Substitutions in a nanobody against TolA

The target is the Pseudomonas protein TolA: MEAARKSTEEKKAQALADLLSDTPQRQQALADEQGDEVAGSFDDLIRARAAEGWARPPSARKNMTVVLQIGMLPDGTVTSVTVAKSSGDGPFDSSAVAAVKNIGRLTEMQGMKPSDFNPYRSFKMTFTPEDLAL

The starting nanobody, numbered sequentially rather than by an antibody scheme: EVQLVESGGGLVKPGGSLRLSCAASGFMFEYAIMAWFRQAPGKEREFVSKITHRGSTEYADSVKGRFTISRDNAKNSLYLQMNSLRAEDTAVYYCAREPGPRPGRRAIWGQGTLVTVSS

Folding the sequences together gives this model.
């Protein structure tokens, strides 16, 4: 009983180790994510700063999702914010647009390598009321 | 290079305690939403806890009251204090950075640290 259980646990541990080792396709995807993750760190900053300035409209409900198209300059200035995909609730959409516009400039982005900045020149970002209540 | 490195796992008796640590580098940790997940052998990875950049926390029902997530932004570190451990808490525990709010972003995972709760 104990020996058979121990062998079973060893097989489960090996299966988990194999999952963590990843295939070449998964390792290639992880390399792509690392590049995106350096740029994605400013995604977190943008979300945090938008949340600081967000005014919750009375109609905001759990599970609303708006996709915004955002333009930025290398000095961190937010140049444009438009709705790419509406949540279905105009007041929530407008509040999210205002929250991002009110960021103004993210000086933390200054000094980025051009290759790291270029994805932020024009990009999409998803917002929920939960993201903005952070 | 983005890295998450977990530590603090080990063997502990039921009712015992462990504190897990996760050292983060390569991103702006203070703005990230950070999480702990775990995976027992033969099971799907499951949510344990998360903490927002402002310190708001969320816990899976199975760990509420026993586990406490915390962060130290000055040290770029995430922690999980695990008390009153049970055999069913045995798993590999993963530190994770939640995906950013852009379409197509994926979570970033550490390599995991093994926690074994056994008599």

All structures and binding effects here are computed predictions, and experiments might show something different.

Trial 1, H53F+A107W, is predicted to bind more tightly and becomes the parent, the design on which further substitutions are made. In CDR2, Phe53 rests against target Ala48 and Leu134, as histidine did. In CDR3, neither Ala107 nor Trp107 holds a steady contact. The binder shifts, but the contacts do not explain the gain, and neither substitution can be credited alone.

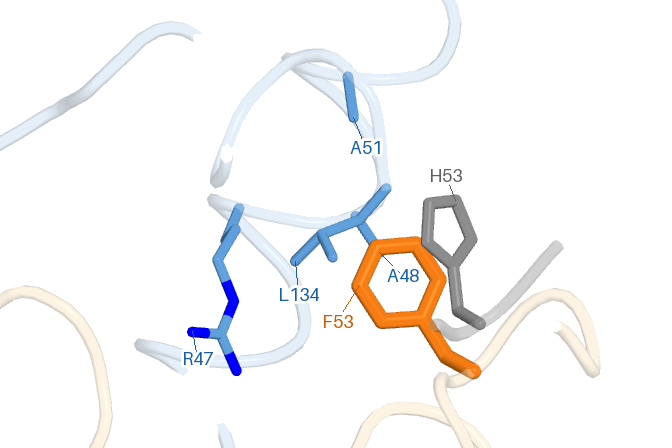
H53F near target Ala48 and Leu134, with the old side chain gray, the new one orange and target residues blue. These views use one predicted model apiece and draw its polar contacts as dashes; the description keeps to bonds found in a majority of the models.

Trial 2, R105E, is predicted to destabilize the complex greatly and is dropped. The parent's Arg105, in CDR3, forms a salt bridge with target Asp43. Glutamate could repel that aspartate, but the variant cannot be placed reliably on the target, so this explanation is tentative.

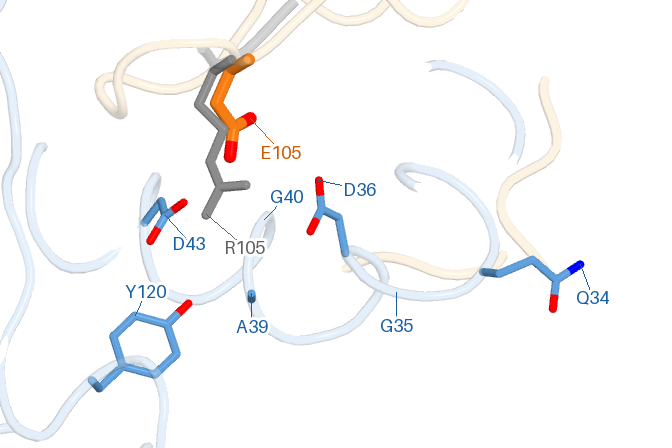
R105E near target Asp36, Gly40 and Asp43.

Trial 3, R97K, is predicted to stabilize the complex and is kept. In the parent, CDR3 Arg97 only grazes the target, whereas Lys97 forms salt bridges with target Glu37 and Asp44. As the binder shifts, its Arg102 also gains a hydrogen bond to the backbone of target Pro119. The charge is unchanged, so lysine's smaller tip may simply fit this acidic surface better.

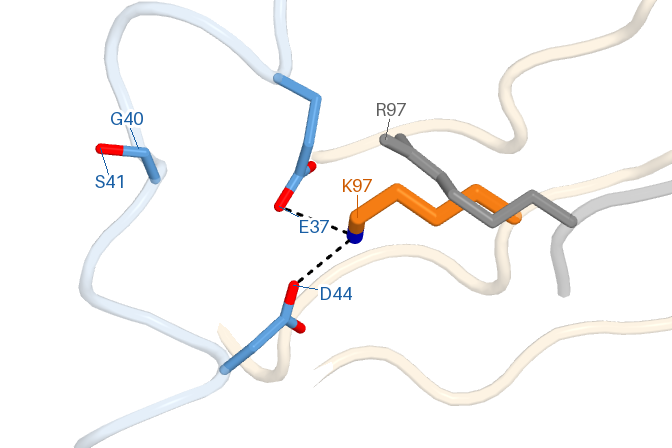
R97K near target Glu37 and Asp44.

With K97R+R105Y, trial 4 is predicted to bind far more weakly, and the parent stays. Arg97 loses the lysine's salt bridges. Tyr105 lies against target Gly40 and Asp43 and hydrogen-bonds to the Gly40 backbone, but offers no positive charge. Lost charge pairing is a plausible cause, though the two effects cannot be separated.

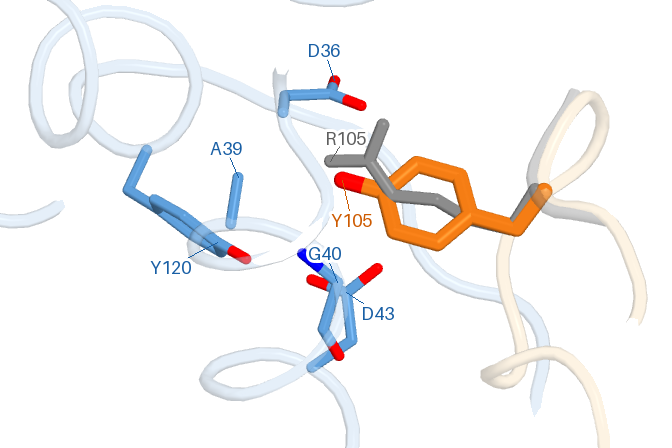
R105Y near target Gly40 and Asp43, with the old binder overlaid on the new pose.

Trial 5 combines E98D+R102E in CDR3, is predicted to destabilize the complex greatly, and is discarded. Asp98 gains a salt bridge with target Arg47. Glu102, however, gives up the arginine's salt bridge to target Asp43, its hydrogen bond to Pro119 and its contact with Phe123 and Met125, and brings a negative charge close to Asp43. Arginine supplies both a charge and a long packing surface, and losing these probably outweighs the new bridge.

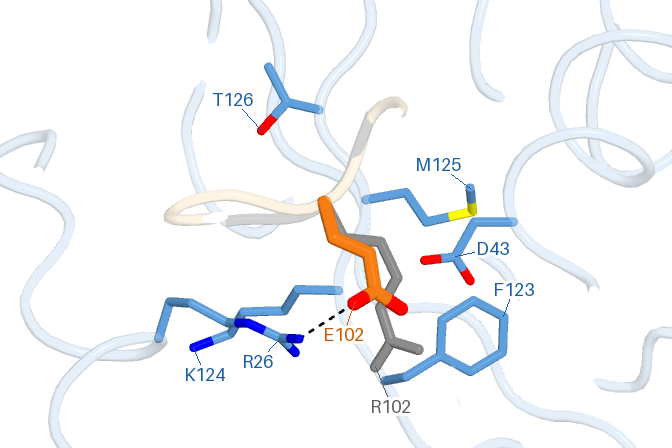
R102E near target Asp43, Phe123 and Met125, with the old binder overlaid on the new pose.

Trial 6 repeats R105E, now with Lys97 present. Predicted binding is essentially unchanged, and the parent stays. The binder shifts, and Glu105 sits against target Asp43 despite their like charges. The contacts do not explain this tolerance, but the contrast with trial 2 warns that a substitution's effect can depend on its parent.

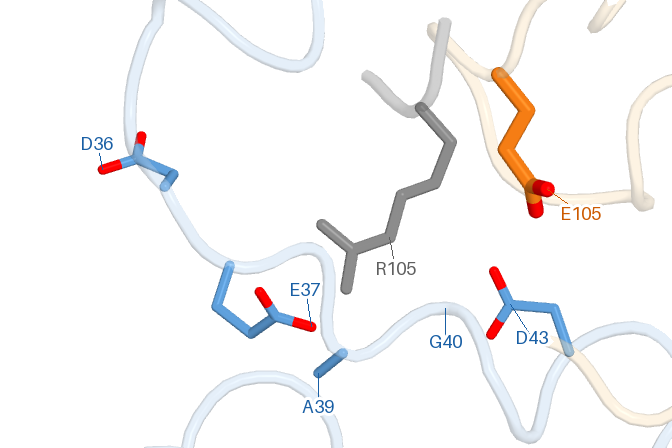
R105E near target Glu37, Gly40 and Asp43.

In trial 7, P101L+R105Y is predicted to bind more weakly and is dropped. In CDR3, Leu101 keeps the proline's backbone hydrogen bond with target Thr126 and its contact with Arg47 and Met125, while leaving Asp43 and reaching Phe127 and Asp131. Tyr105 again forfeits the salt bridge to target Asp43. This pair alone cannot show which change is costly.

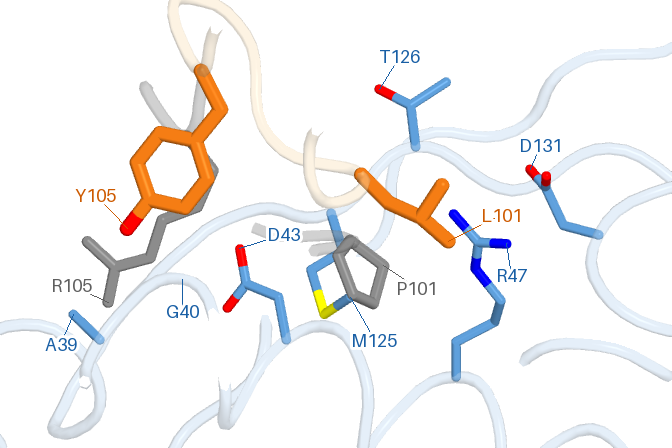
P101L+R105Y near target Asp43, Arg47 and Met125.

Trial 8, R54L, is predicted to destabilize the complex and is not kept. In CDR2, Arg54 hydrogen-bonds to the backbone of target Ala51 and Leu134. Leucine still touches Leu134, but its hydrocarbon side chain cannot donate hydrogen bonds, which likely accounts for the loss.

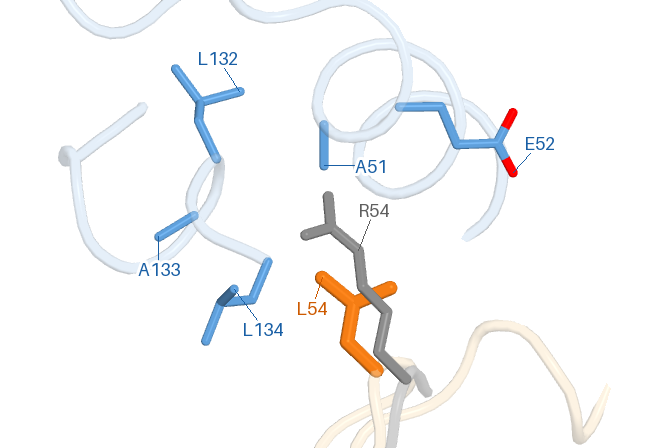
R54L near target Ala51, Glu52 and Leu134.

Trial 9, I33Y+P101L, is predicted to bind more tightly and becomes the parent. In CDR1, Tyr33 stays against target Arg47 and exchanges the isoleucine's contact with Leu134 for a hydrogen bond to the Ala133 backbone. Leu101 again extends to target Phe127 and Asp131, and CDR2 rearranges its hold on Leu134. Either the added hydroxyl or the wider nonpolar contact could help, but neither substitution is tested alone.

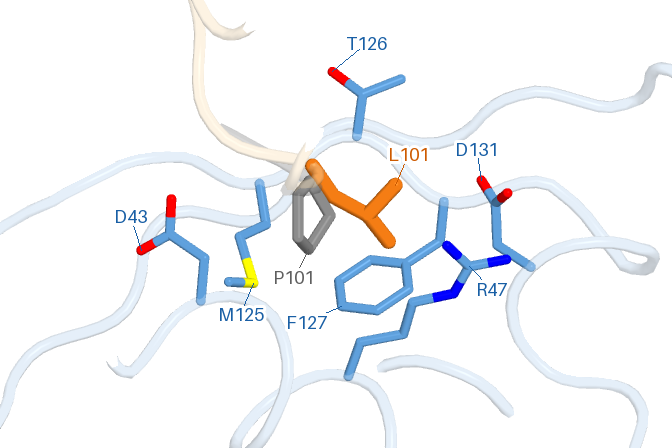
P101L near target Met125, Thr126, Phe127 and Asp131.

For trial 10, R105P, the prediction is much weaker binding, so arginine stays. Proline only brushes target Asp43 and cannot form the salt bridge. The binder also moves, and its Tyr33 and Phe53 lose contacts. Proline's restricted backbone may reshape CDR3, adding a cost beyond the missing charge.

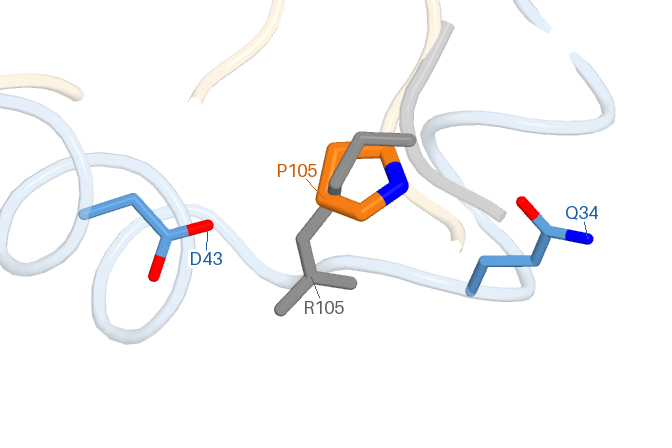
R105P near target Gln34 and Asp43, with the old binder overlaid on the new pose.

Trial 11, Y31L+I108F, is predicted to destabilize the complex greatly and is dropped. In CDR1, Tyr31 covers Asp44, Leu45 and Ala48 on a target helix and hydrogen-bonds to Arg49. Leucine loses the Ala48 and Arg49 contacts, though it gains a backbone hydrogen bond to target Arg47. In CDR3, Ile108 hardly meets the target and Phe108 makes no lasting contact. The tyrosine therefore seems the likelier loss, although it is not isolated.

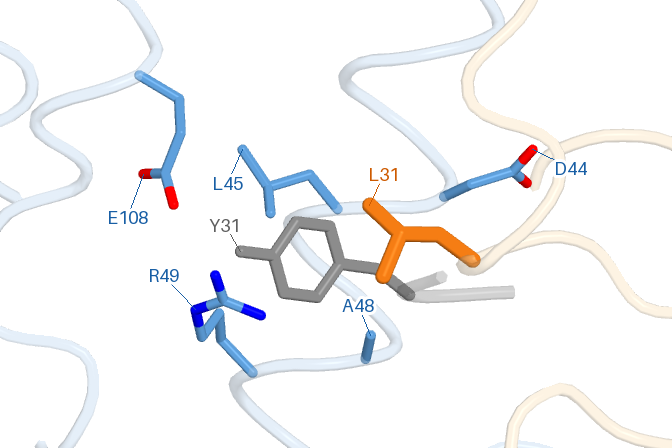
Y31L near target Asp44, Leu45, Ala48 and Arg49.

Trial 12 makes K97R alone, is predicted to bind more weakly, and leaves the parent in place. Arg97 keeps the salt bridge to target Asp44 and adds a hydrogen bond to the Gly40 backbone. Yet the binder shifts, and its Tyr33 and Ser56 lose hydrogen bonds to target Ala133 and Leu134. The bulkier arginine appears to gain locally at a cost elsewhere, in line with the preference for lysine in trial 3.

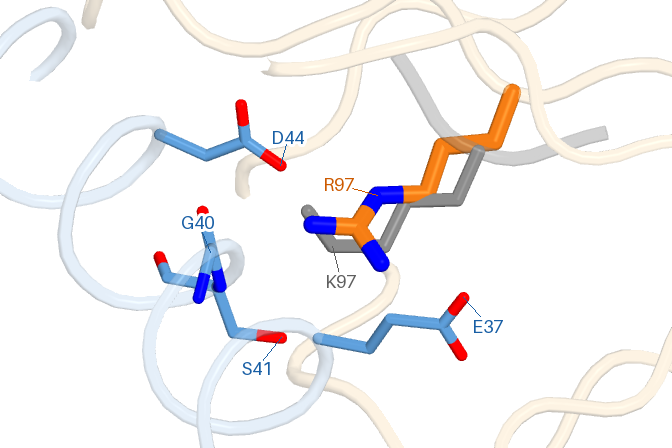
K97R near target Gly40 and Asp44.

Trial 13, F53H, is predicted to stabilize the complex and is kept, restoring the starting residue. Histidine retains contact with target Ala48 and Leu134 but gives up Ala51 and Glu52. Meanwhile, binder Tyr33 gains a hydrogen bond to target Arg47 and contact with Asp131, while binder Glu98 loses a salt bridge to Arg47. The smaller ring may let CDR1 settle more favorably.

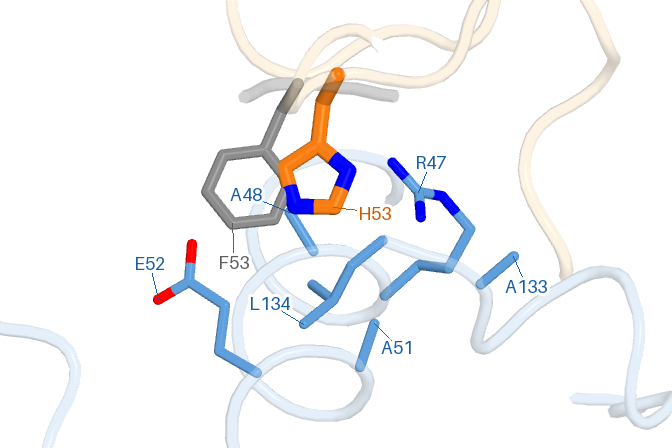
F53H near target Ala48, Ala51, Glu52 and Leu134.

With E98Y, trial 14 is predicted to bind far more weakly and is discarded. The parent's Glu98 lies near the like charge of target Asp131. Tyrosine removes that apparent repulsion but only skims target Asp44, and binder Leu101 and Arg102 lose packing against target Thr126 and Met125, respectively. The large ring may disturb how CDR3 lies along this strand.

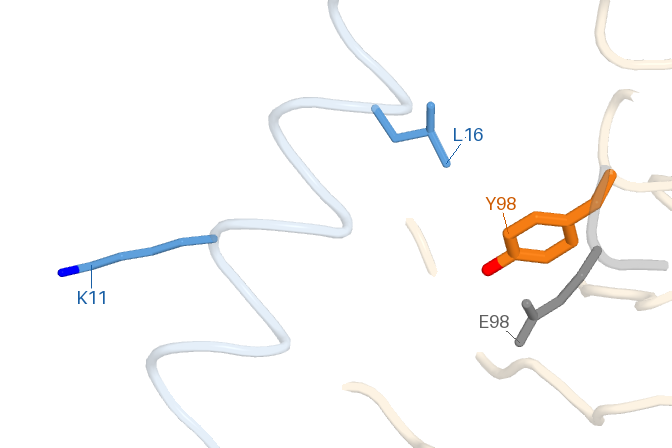
E98Y with target Lys11 and Leu16.

Trial 15, W107M, is predicted to destabilize the complex greatly, so tryptophan remains. Trp107 has no persistent target contact, whereas Met107 touches target Ala17. The binder shifts, and its Tyr33 loses the hydrogen bond to target Arg47. Direct contacts explain little here, but tryptophan may support the shape of CDR3.

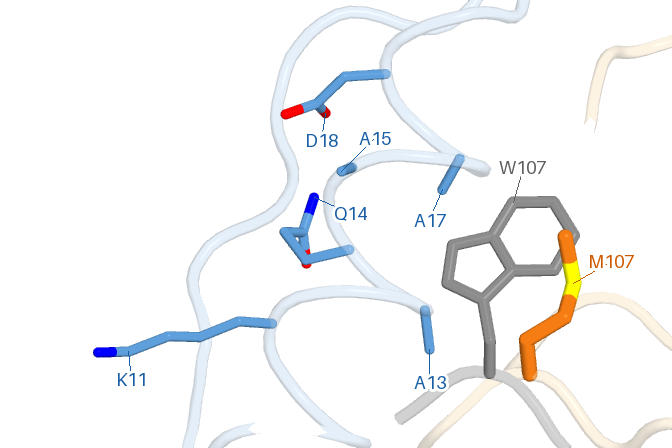
W107M near target Gln14, Ala17 and Asp18.

Trial 16, R106G, leaves predicted binding about the same and is not carried forward. In CDR3, Arg106 only grazes target Leu19, and glycine makes no steady contact. This side chain seems to contribute little.

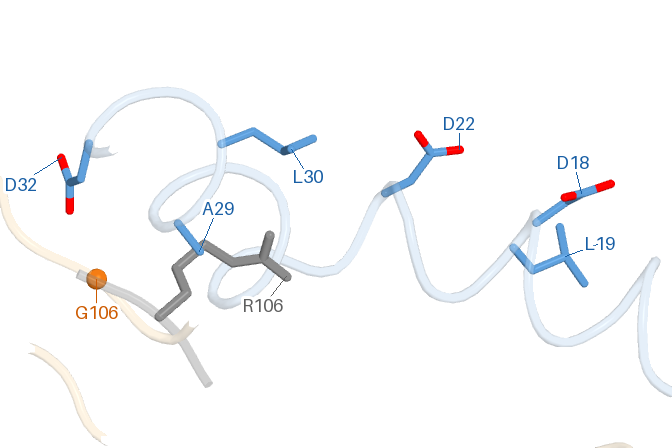
R106G near target Leu19 and Asp22.

Trial 17, H53N+L101I, is predicted to bind far more weakly and is dropped. Asn53 loses target Leu134 and scarcely reaches Ala48. Ile101 loses target Asp131 and the backbone hydrogen bond with Thr126, and binder Tyr33 and Thr52 lose hydrogen bonds too. Isoleucine branches closer to the backbone than leucine and may hinder pairing with the strand, but either substitution could be responsible.

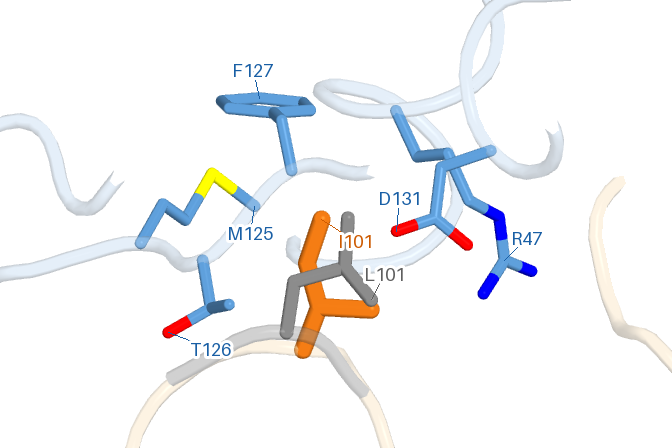
L101I near target Met125, Thr126, Phe127 and Asp131.

The best design comes from trial 13 and carries I33Y+R97K+P101L+A107W. It is predicted to bind far more tightly than the start, and its interface is modelled with confidence.

Its sequence: EVQLVESGGGLVKPGGSLRLSCAASGFMFEYAYMAWFRQAPGKEREFVSKITHRGSTEYADSVKGRFTISRDNAKNSLYLQMNSLRAEDTAVYYCAKEPGLRPGRRWIWGQGTLVTVSS

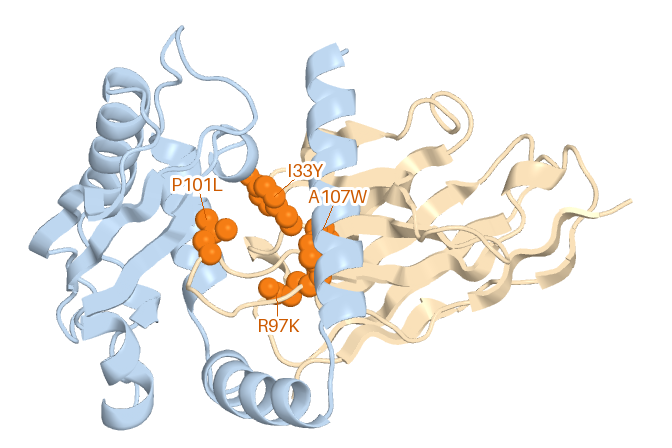
The final complex, with the target pale blue, the binder pale orange and side chains that differ from the start as orange spheres.

The predictions favor a binder that meets TolA's acidic Glu37, Asp43 and Asp44 with positive side chains: lysine rather than arginine at 97, and arginine at 102 and 105, although one parent tolerates Glu105. Along the target strand from Phe123 to Phe127, they favor the long side chain of binder Arg102 and a residue at 101 that keeps the backbone hydrogen bond, here leucine, whose gain is seen only together with Tyr33. Around target Arg47, Ala48 and Leu134, they favor tyrosines at binder positions 31 and 33, histidine at 53 and arginine at 54, all able to combine packing with polar contacts.

They also favor keeping binder Glu98 and Trp107, whose value is not evident from their contacts. The changes to avoid are proline at 105, leucine at 54, tyrosine at 98 and methionine at 107. On the less direct evidence of paired substitutions, the predictions also disfavor Leu31, Asn53, Ile101, Glu102 and Tyr105 in the binder.